The site on this target, an RNA 2',3'-cyclic phosphodiesterase from Erysipelotrichales, poses a problem of mixed chemistry. A helix, several strands and a long loop place charged and polar side chains right beside aromatic ones, so a binder must cover greasy surface while leaving polar groups with partners or access to water.

The binder is an antibody Fv. Its residues are marked HC (heavy chain) or LC (light chain), unmarked residues are the target's, and numbering runs sequentially along each chain. None of these binders was made or tested, so all structures and binding effects are predictions. Each trial edits the template, the best design so far, and is compared with it.

Target sequence: MRRVYYALTFDQEATNKIITNVNILKANALQIKPIPENSIHMTMAFLGEVEESMIDELLEIRDEISFEPFSFNLDYLDSFPDRNSRLYYLGTNQSEELYALQKSLVKKLYQHKIAFHDRQFLPHVTLSRKTVLKKEPKMLLPINCTITSLELLESIPYKETRIGIPVKKIANE

Starting design: VH: EVQLVESGGGLIQPGGSLRLSCAASGLTISSYYMSWVRQAPGKGLEWVSVLNSYGFTNYAGSVKGRFTISRDNSKNTLYLQMNSLRAEDTAVYYCARSDIFNSLDVWGQGTTVTVSS VL: DIQMTQSPSSLSASVGDRVTITCRASQSVDDDLNWYQQKPGKAPKLLIYAASNLESGVPSRFSGSGSGTDFTLTISSLQPEDFATYYCQQSLYGRSSTFGPGTKVDIK

The predicted pose of the binder on its target:
């Protein structure tokens, strides 16, 4: 079983600005599990644990999605409850292109009868998990993000957290 | 206040058709995943259908091909068209809104459908 | 399809008792497990979402725990208004969901 998701990743300039905001949270946290730089992403569809046999079809679906490059802004800080703590994220107020891309992906997943964590799309970039803040700090926003590709990523353990690495087609070697 | 109000229930013979409505106020139904859930007399809850915010639909196997979920955004109203009704479709039918955790956080009070000869 | 079971199917308890209801999924549903209360003649009401998060306005005597396949709803000190049927619901994939068969709680 492999834990996989479709995601957008960011160029180094945007990534650096996102990391600056992670560090602002760290400086104001009583407890925090910050996202590693190589795990910064926006999930477009989370599949969870999938059989190895599905990977080729999931990569095919990614390759069937085409779109013109576009930009959007990360505009605000918000959070989800997570037991006794919170997950903090940056969200976006608007992007017709982002929602159109997500809709195209969802349509393909339905057409291929792929099971995935299907729910109302809330575009967000996770900054930290298991977070308790001393106070909510002022973030450095907006962050302009330019999107050129959709990725299929695999979530793997790395130290005390998880990172996303590109899924590669299993070689017939 | 956020409200969902179902209507259109009634007594119908097997093989008949009925259209349920769910009028929404205080929320825009096209922004949410919307569901129909039913409960047969003395029985538990059974999910029936979902309409996502993009307009895609899905159905429980027991109703697929017979029921159609839809919405009219100008009336802020969700519908369930029920065709080829059977005795086992007898139930209270609820409409419900999904939140971003896929929980049903808003429910209507239900409308009763009775399928009997 | 993900099958849901609940235990017990019914119980009777006194005011002040601690009540525990369990829910089991046929496969992992991660934390996508919700709990609902339904009183006779009324629509269901959301109590707990994402396994352990208390819905706004729900008394703190209600709590949820578990992940994966095994989940628990706890009422720490049963009150007369808690007479109801309680349902779990998995919502992992969103295109379909499954309710447990329900647990009826009667107040002695």
């Amino acid at each position: 079983m492999r834990r996989v998701y479709y995601a957008l990743t960011f160029d180094q300039e945007a990534t650096n600005k996102i990391i600056t905001n992670v560090n602002i949270l760290k400086a104001n946290a009583l407890q925090i599990k910050p996202i590693p730089e190589n795990s910064i992403h926006m999930t477009m569809a989370f599949l969870g644990e999938v059989e190895e046999s599905m990977i080729d079809e999931l990569l095919e679906i990614r390759d069937e999605i085409s779109f013109e490059p576009f930009s959007f802004n990360l505009d605000y800080l918000d959070s989800f409850p997570d037991r006794n703590s919170r997950l903090y994220y940056l969200g976006t107020n608007q992007s017709e292109e982002l929602y159109a891309l997500q809709k195209s992906l969802v349509k393909k997943l339905y057409q291929h009868k792929i099971a995935f964590h299907d729910r109302q799309f809330l575009p967000h970039v996770t900054l930290s998990r298991k977070t308790v803040l001393k106070k909510e700090p002022k973030m450095l926003l907006p962050i302009n993000c330019t999107i050129t590709s959709l990725e299929l990523l695999e979530s793997i353990p790395y130290k005390e957290t998880r990172i996303g690495i590109p899924v590669k087609k299993i070689a017939n070697e | 206040e956020v409200q969902l109000v179902e209507s259109g229930g009634g007594l119908i013979q097997p093989g008949g058709s009925l259209r349920l409505s769910c009028a929404a106020s205080g929320l825009t139904i096209s922004s949410y995943y919307m569901s129909w859930v039913r409960q047969a007399p003395g029985k538990g809850l059974e999910w029936v259908s979902v309409l996502n915010s993009y307009g895609f639909t899905n159905y429980a196997g027991s109703v697929k091909g017979r029921f159609t979920i839809s919405r009219d955004n100008s009336k802020n109203t969700l519908y369930l068209q029920m065709n080829s009704l059977r005795a086992e479709d007898t139930a209270v039918y609820y409409c419900a809104r999904s939140d971003i955790f896929n929980s049903l956080d808003v429910w209507g009070q239900g409308t009763t459908v009775t399928v009997s000869s | 399809d993900i099958q849901m079971t609940q235990s017990p199917s019914s119980l009777s308890a006194s005011v002040g008792d601690r009540v525990t209801i369990t829910c089991r999924a046929s496969q992992s549903v991660d934390d996508d497990l919700n709990w609902y209360q339904q009183k006779p003649g009324k629509a269901p009401k959301l109590l707990i979402y994402a396994a352990s998060n208390l819905e706004s306005g729900v008394p703190s005597r209600f709590s949820g725990s578990g992940s994966g396949t095994d989940f628990t709803l706890t009422i720490s000190s049963l009150q007369p208004e808690d007479f109801a049927t309680y349902y779990c619901q998995q919502s992992l994939y969103g295109r379909s969901s499954t309710f447990g068969p329900g647990t009826k709680v009667d107040i002695k």

Trial 1. What does HC F56->G do? This CDR-H2 phenylalanine lies against K107 and Y110 on the target's helix.

Result: The predicted loss is large, and the template stays. The complex can no longer be modelled with confidence, so new contacts cannot be read. Glycine removes the ring and loosens the backbone, and either change could undermine the hold on the helix.

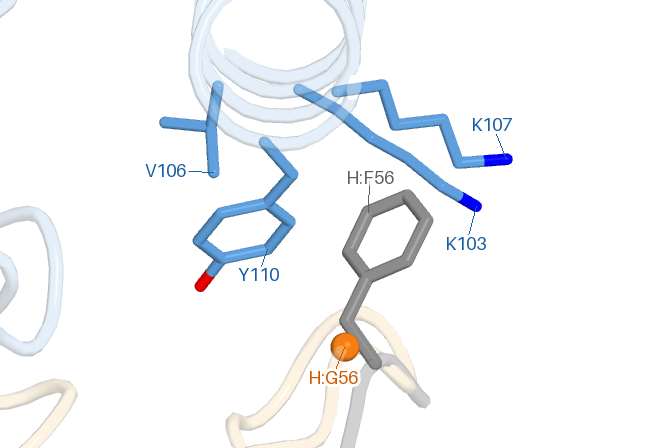
HC F56->G near K103, V106, K107 and Y110, with the old side chain in gray, the new residue in orange and target residues in blue. Dashes in these pictures mark polar contacts in a single prediction; the discussion ignores those that don't recur across predictions.

Trial 2. How does HC Y33->F fare? In CDR-H1, this tyrosine rests on D118, R119 and Q120 of the long loop, and hydrogen bonds to D118 and the backbone of R119.

Result: Computed binding goes down, and the edit is dropped. The ring still meets D118 and R119, but both hydrogen bonds and the Q120 contact disappear. HC Y54 picks up V106, while LC L92 loses its backbone hydrogen bond to R119. The missing hydroxyl probably leaves the loop less well secured in this template.

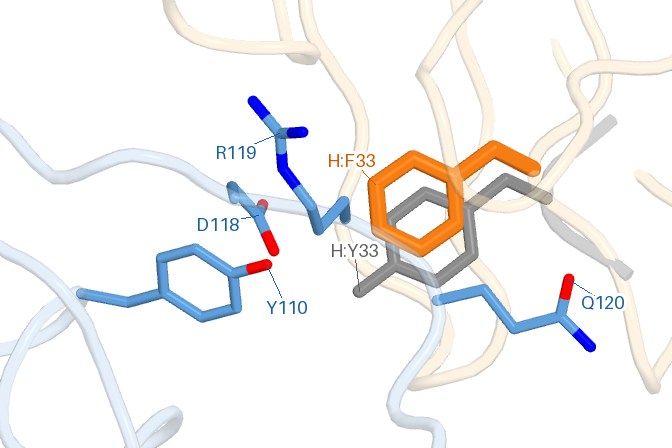
HC Y33->F with Y110, D118, R119 and Q120.

Trial 3. What follows from HC Y54->S? This CDR-H2 tyrosine hydrogen bonds to Q102 and leans on K103, both in the helix.

Result: The predicted effect is strongly negative, leaving the template as it is. No reliable binding arrangement emerges. Serine retains a hydroxyl but is probably too short to reach Q102, and it has no ring to lay along the lysine.

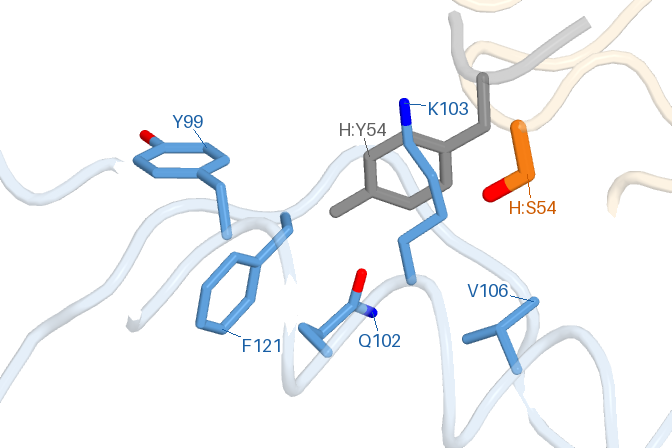
HC Y54->S with Y99, Q102, K103, V106 and F121.

Trial 4. What about HC S31->I? This CDR-H1 serine hydrogen bonds to Q120 through its backbone.

Result: Computed binding is about level, and serine stays. The backbone bond survives, and HC Y54 adds a contact with V106. Isoleucine's side chain finds no partner, which may explain why the extra hydrophobic bulk earns nothing.

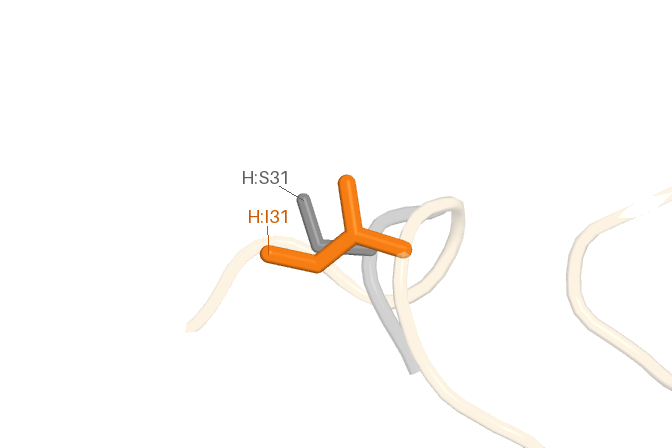
HC S31->I, with no target residue near enough to be drawn.

Trial 5. How does LC S52->D compare? This CDR-L2 serine touches R83 in a target loop.

Result: The predicted effect is neutral, so the edit is not kept. Aspartate preserves the contact and forms a salt bridge with R83. The new charge pair may only repay the cost of taking water away from the two groups.

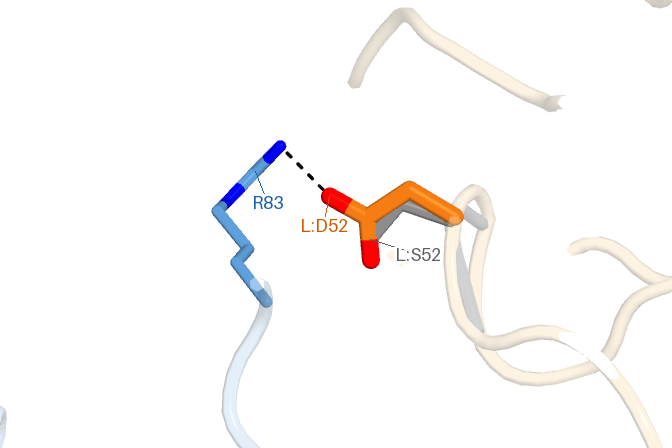
LC S52->D beside R83.

Trial 6. What happens with HC F101->Y? This CDR-H3 ring sits against F80 on a target strand.

Result: There is no clear predicted gain or loss, and the template is unchanged. Tyrosine only grazes F80, P81 and R119. Since the looser fit costs little, close contact between this ring and F80 may be a minor part of the interface.

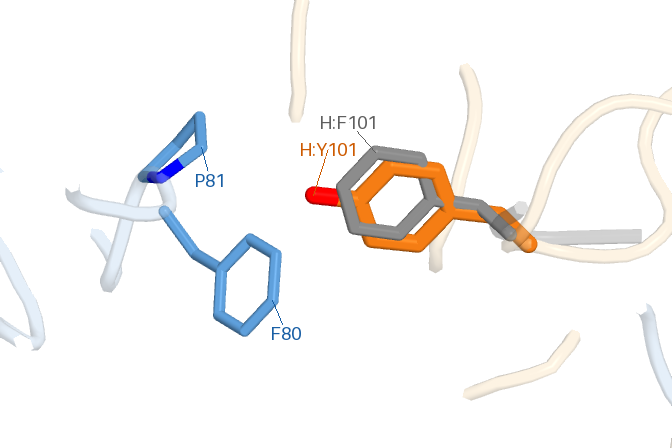
HC F101->Y near F80 and P81.

Trial 7. What does HC Y54->R bring? The template's tyrosine again starts with a hydrogen bond to Q102 and a contact with K103.

Result: Computed binding falls sharply, and tyrosine stays. The model cannot place the binder with confidence. Arginine has length and hydrogen bond donors, but would bring positive charge close to K103. Taken with the serine trial, this suggests that the position depends on a neutral aromatic ring with a polar tip.

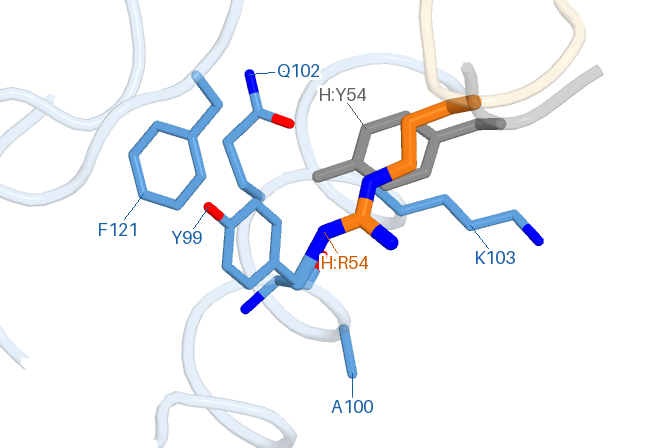
HC Y54->R with Y99, A100, Q102, K103 and F121.

Trial 8. How does the design respond to LC L92->N? This CDR-L3 leucine presses against H117, and its backbone hydrogen bonds to R119.

Result: A large predicted loss rules the edit out. Asparagine makes no lasting target contact, the salt bridge from LC D32 to R119 breaks, and LC Y93 leaves A115. New contacts from LC R95 to F116 and the backbone of I114, and from HC Y54 to V106, do not compensate. Leucine's nonpolar bulk probably seats CDR-L3 on the long loop and so supports neighbouring bonds.

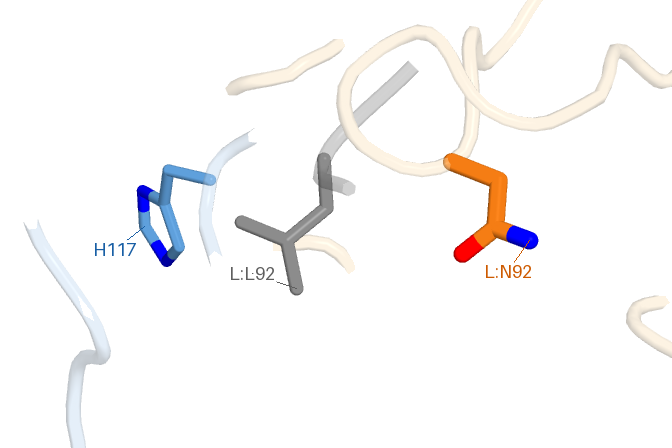
LC L92->N beside H117.

Trial 9. What is the effect of HC N52->P? This CDR-H2 asparagine hydrogen bonds to Y110 on the helix.

Result: The predicted effect is heavily negative, and the edit is discarded. No trustworthy model of the complex remains. Proline's side chain cannot make the hydrogen bond, and its rigid ring may distort the loop carrying HC Y54 and HC F56. This trial cannot separate those causes.

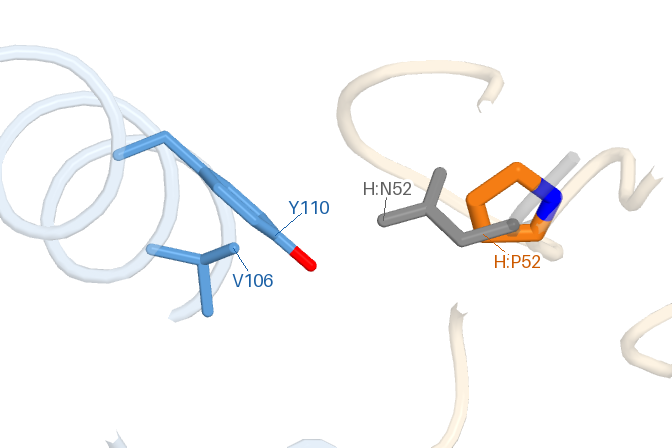
HC N52->P near V106 and Y110.

Trial 10. Where does HC I100->S lead? This CDR-H3 isoleucine nestles among F80, Q120 and L122.

Result: Computed binding goes down, so isoleucine remains. Serine loses F80 and merely brushes R119, Q120 and L122. A small polar group probably leaves this largely hydrophobic patch underfilled.

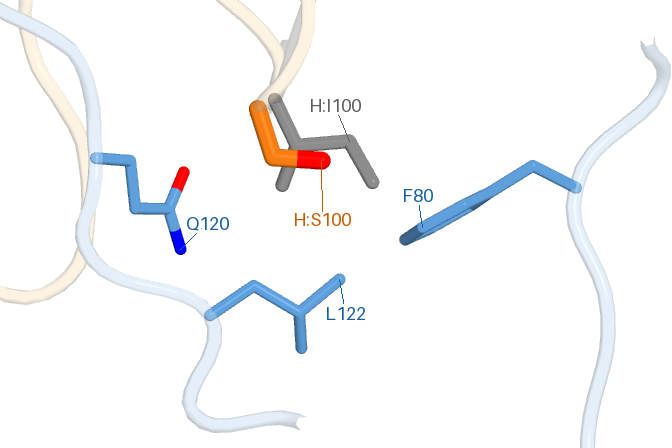
HC I100->S with F80, Q120 and L122.

Trial 11. What comes of HC S31->Q? The serine's link to the target is its backbone hydrogen bond to Q120.

Result: Predicted binding hardly moves, and the template stands. Glutamine keeps that bond and adds nothing. With a hydrophobic and a polar replacement both tolerated, the backbone appears to do the work here.

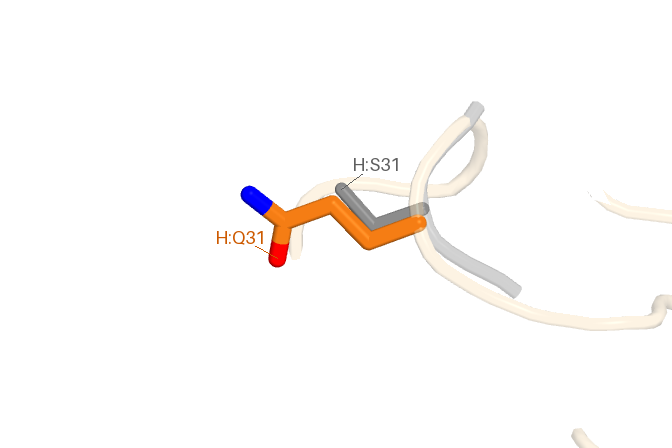
HC S31->Q, with no target residue within drawing range.

Trial 12. How does LC N53->Q turn out? This CDR-L2 asparagine rests on P81.

Result: The predicted effect is negligible, and asparagine stays. Glutamine touches P81 as well. It offers the same amide on a longer arm, and the extra reach apparently finds no further partner.

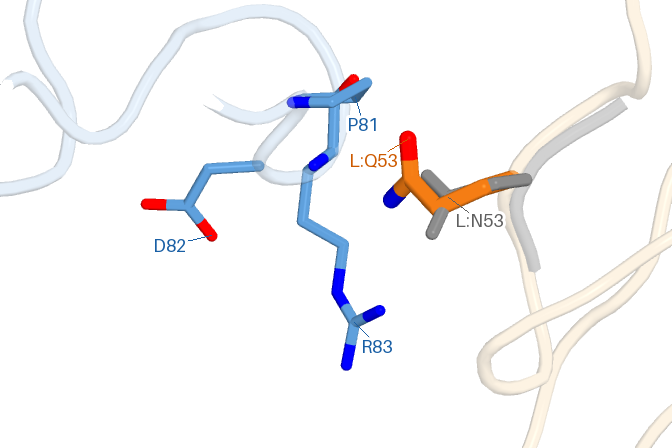
LC N53->Q with P81, D82 and R83.

Trial 13. What changes with LC D30->W? This CDR-L1 aspartate makes only glancing contact with R3 and H117.

Result: Computed binding goes up, and this design becomes the template. Tryptophan spreads across R3, F46 and G48 on the strands and H117 on the long loop. Nearby, the backbone-to-backbone hydrogen bond with D118 passes from LC Y93 to LC G94, and LC Y93 loses contact with H117. The broad indole ring probably covers surface that aspartate left open, where it can meet arginine, aromatic rings and the exposed backbone of glycine.

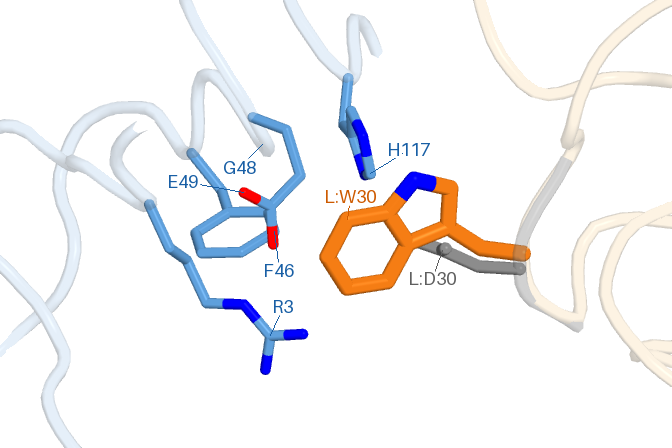
LC D30->W with R3, F46, G48, E49 and H117.

Trial 14. How does HC Y33->F fare with LC W30 in place? The tyrosine still rests on D118, R119 and Q120, hydrogen bonding to D118 and the backbone of R119.

Result: This time there is a predicted gain, and the edit is carried forward. As in trial 2, phenylalanine keeps only the packing against D118 and R119. Now, however, LC L92 holds its bond to R119, LC G94 adds a backbone hydrogen bond to D118, LC Y93 regains H117, and HC Y54 reaches Y110. The two trials differ only by LC D30->W, so that edit changes what the hydroxyl is worth. Perhaps the rearranged CDR-L3 can take over as partner to D118, though the contacts do not prove this.

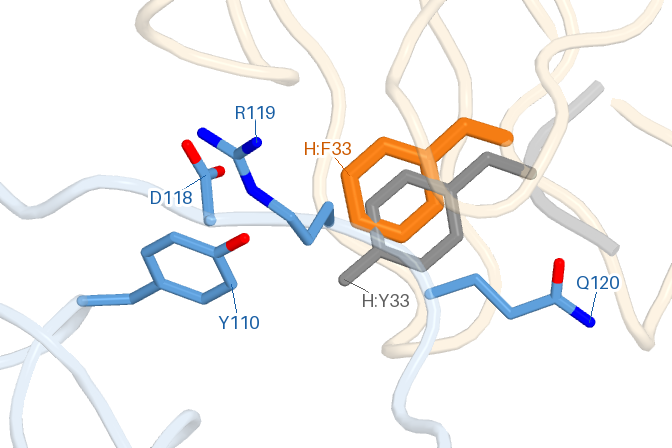
HC Y33->F in the template bearing LC W30, with Y110, D118, R119 and Q120.

The best design overall carries HC Y33->F / LC D30->W. It has a confidently modelled interface and is predicted to bind better than the starting design.

Final design: VH: EVQLVESGGGLIQPGGSLRLSCAASGLTISSYFMSWVRQAPGKGLEWVSVLNSYGFTNYAGSVKGRFTISRDNSKNTLYLQMNSLRAEDTAVYYCARSDIFNSLDVWGQGTTVTVSS VL: DIQMTQSPSSLSASVGDRVTITCRASQSVWDDLNWYQQKPGKAPKLLIYAASNLESGVPSRFSGSGSGTDFTLTISSLQPEDFATYYCQQSLYGRSSTFGPGTKVDIK

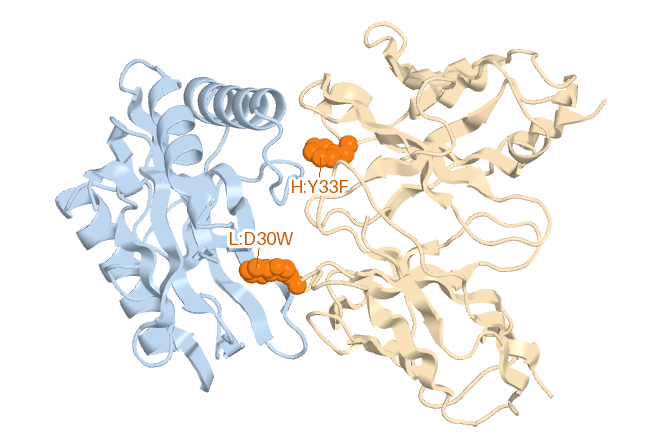
The whole final complex, with the target in pale blue, the binder in pale orange and the side chains that differ from the start as orange spheres.

Against this target, the predictions favor holding the helix and the long loop together. On the helix, they favor tyrosine at HC 54 for Q102 and K103, with asparagine at HC 52 and an aromatic ring at HC 56 for Y110. Along the loop, they favor nonpolar bulk at LC 92 against H117 and at HC 100 between F80 and Q120. In the final model, LC D32 and LC R95 also pair charges with R119 and D118, although neither was edited.

A large aromatic side chain at LC 30 is favored for extending the interface onto R3, F46 and G48. Phenylalanine at HC 33 is preferred only alongside that tryptophan, and tyrosine does better in the starting context. The replacements tried at HC 31, HC 101, LC 52 and LC 53 make little predicted difference, even when one adds a salt bridge. The predictions argue against stripping the rings from CDR-H2, putting arginine at HC 54 or proline at HC 52, and swapping the nonpolar side chains at HC 100 or LC 92 for polar ones.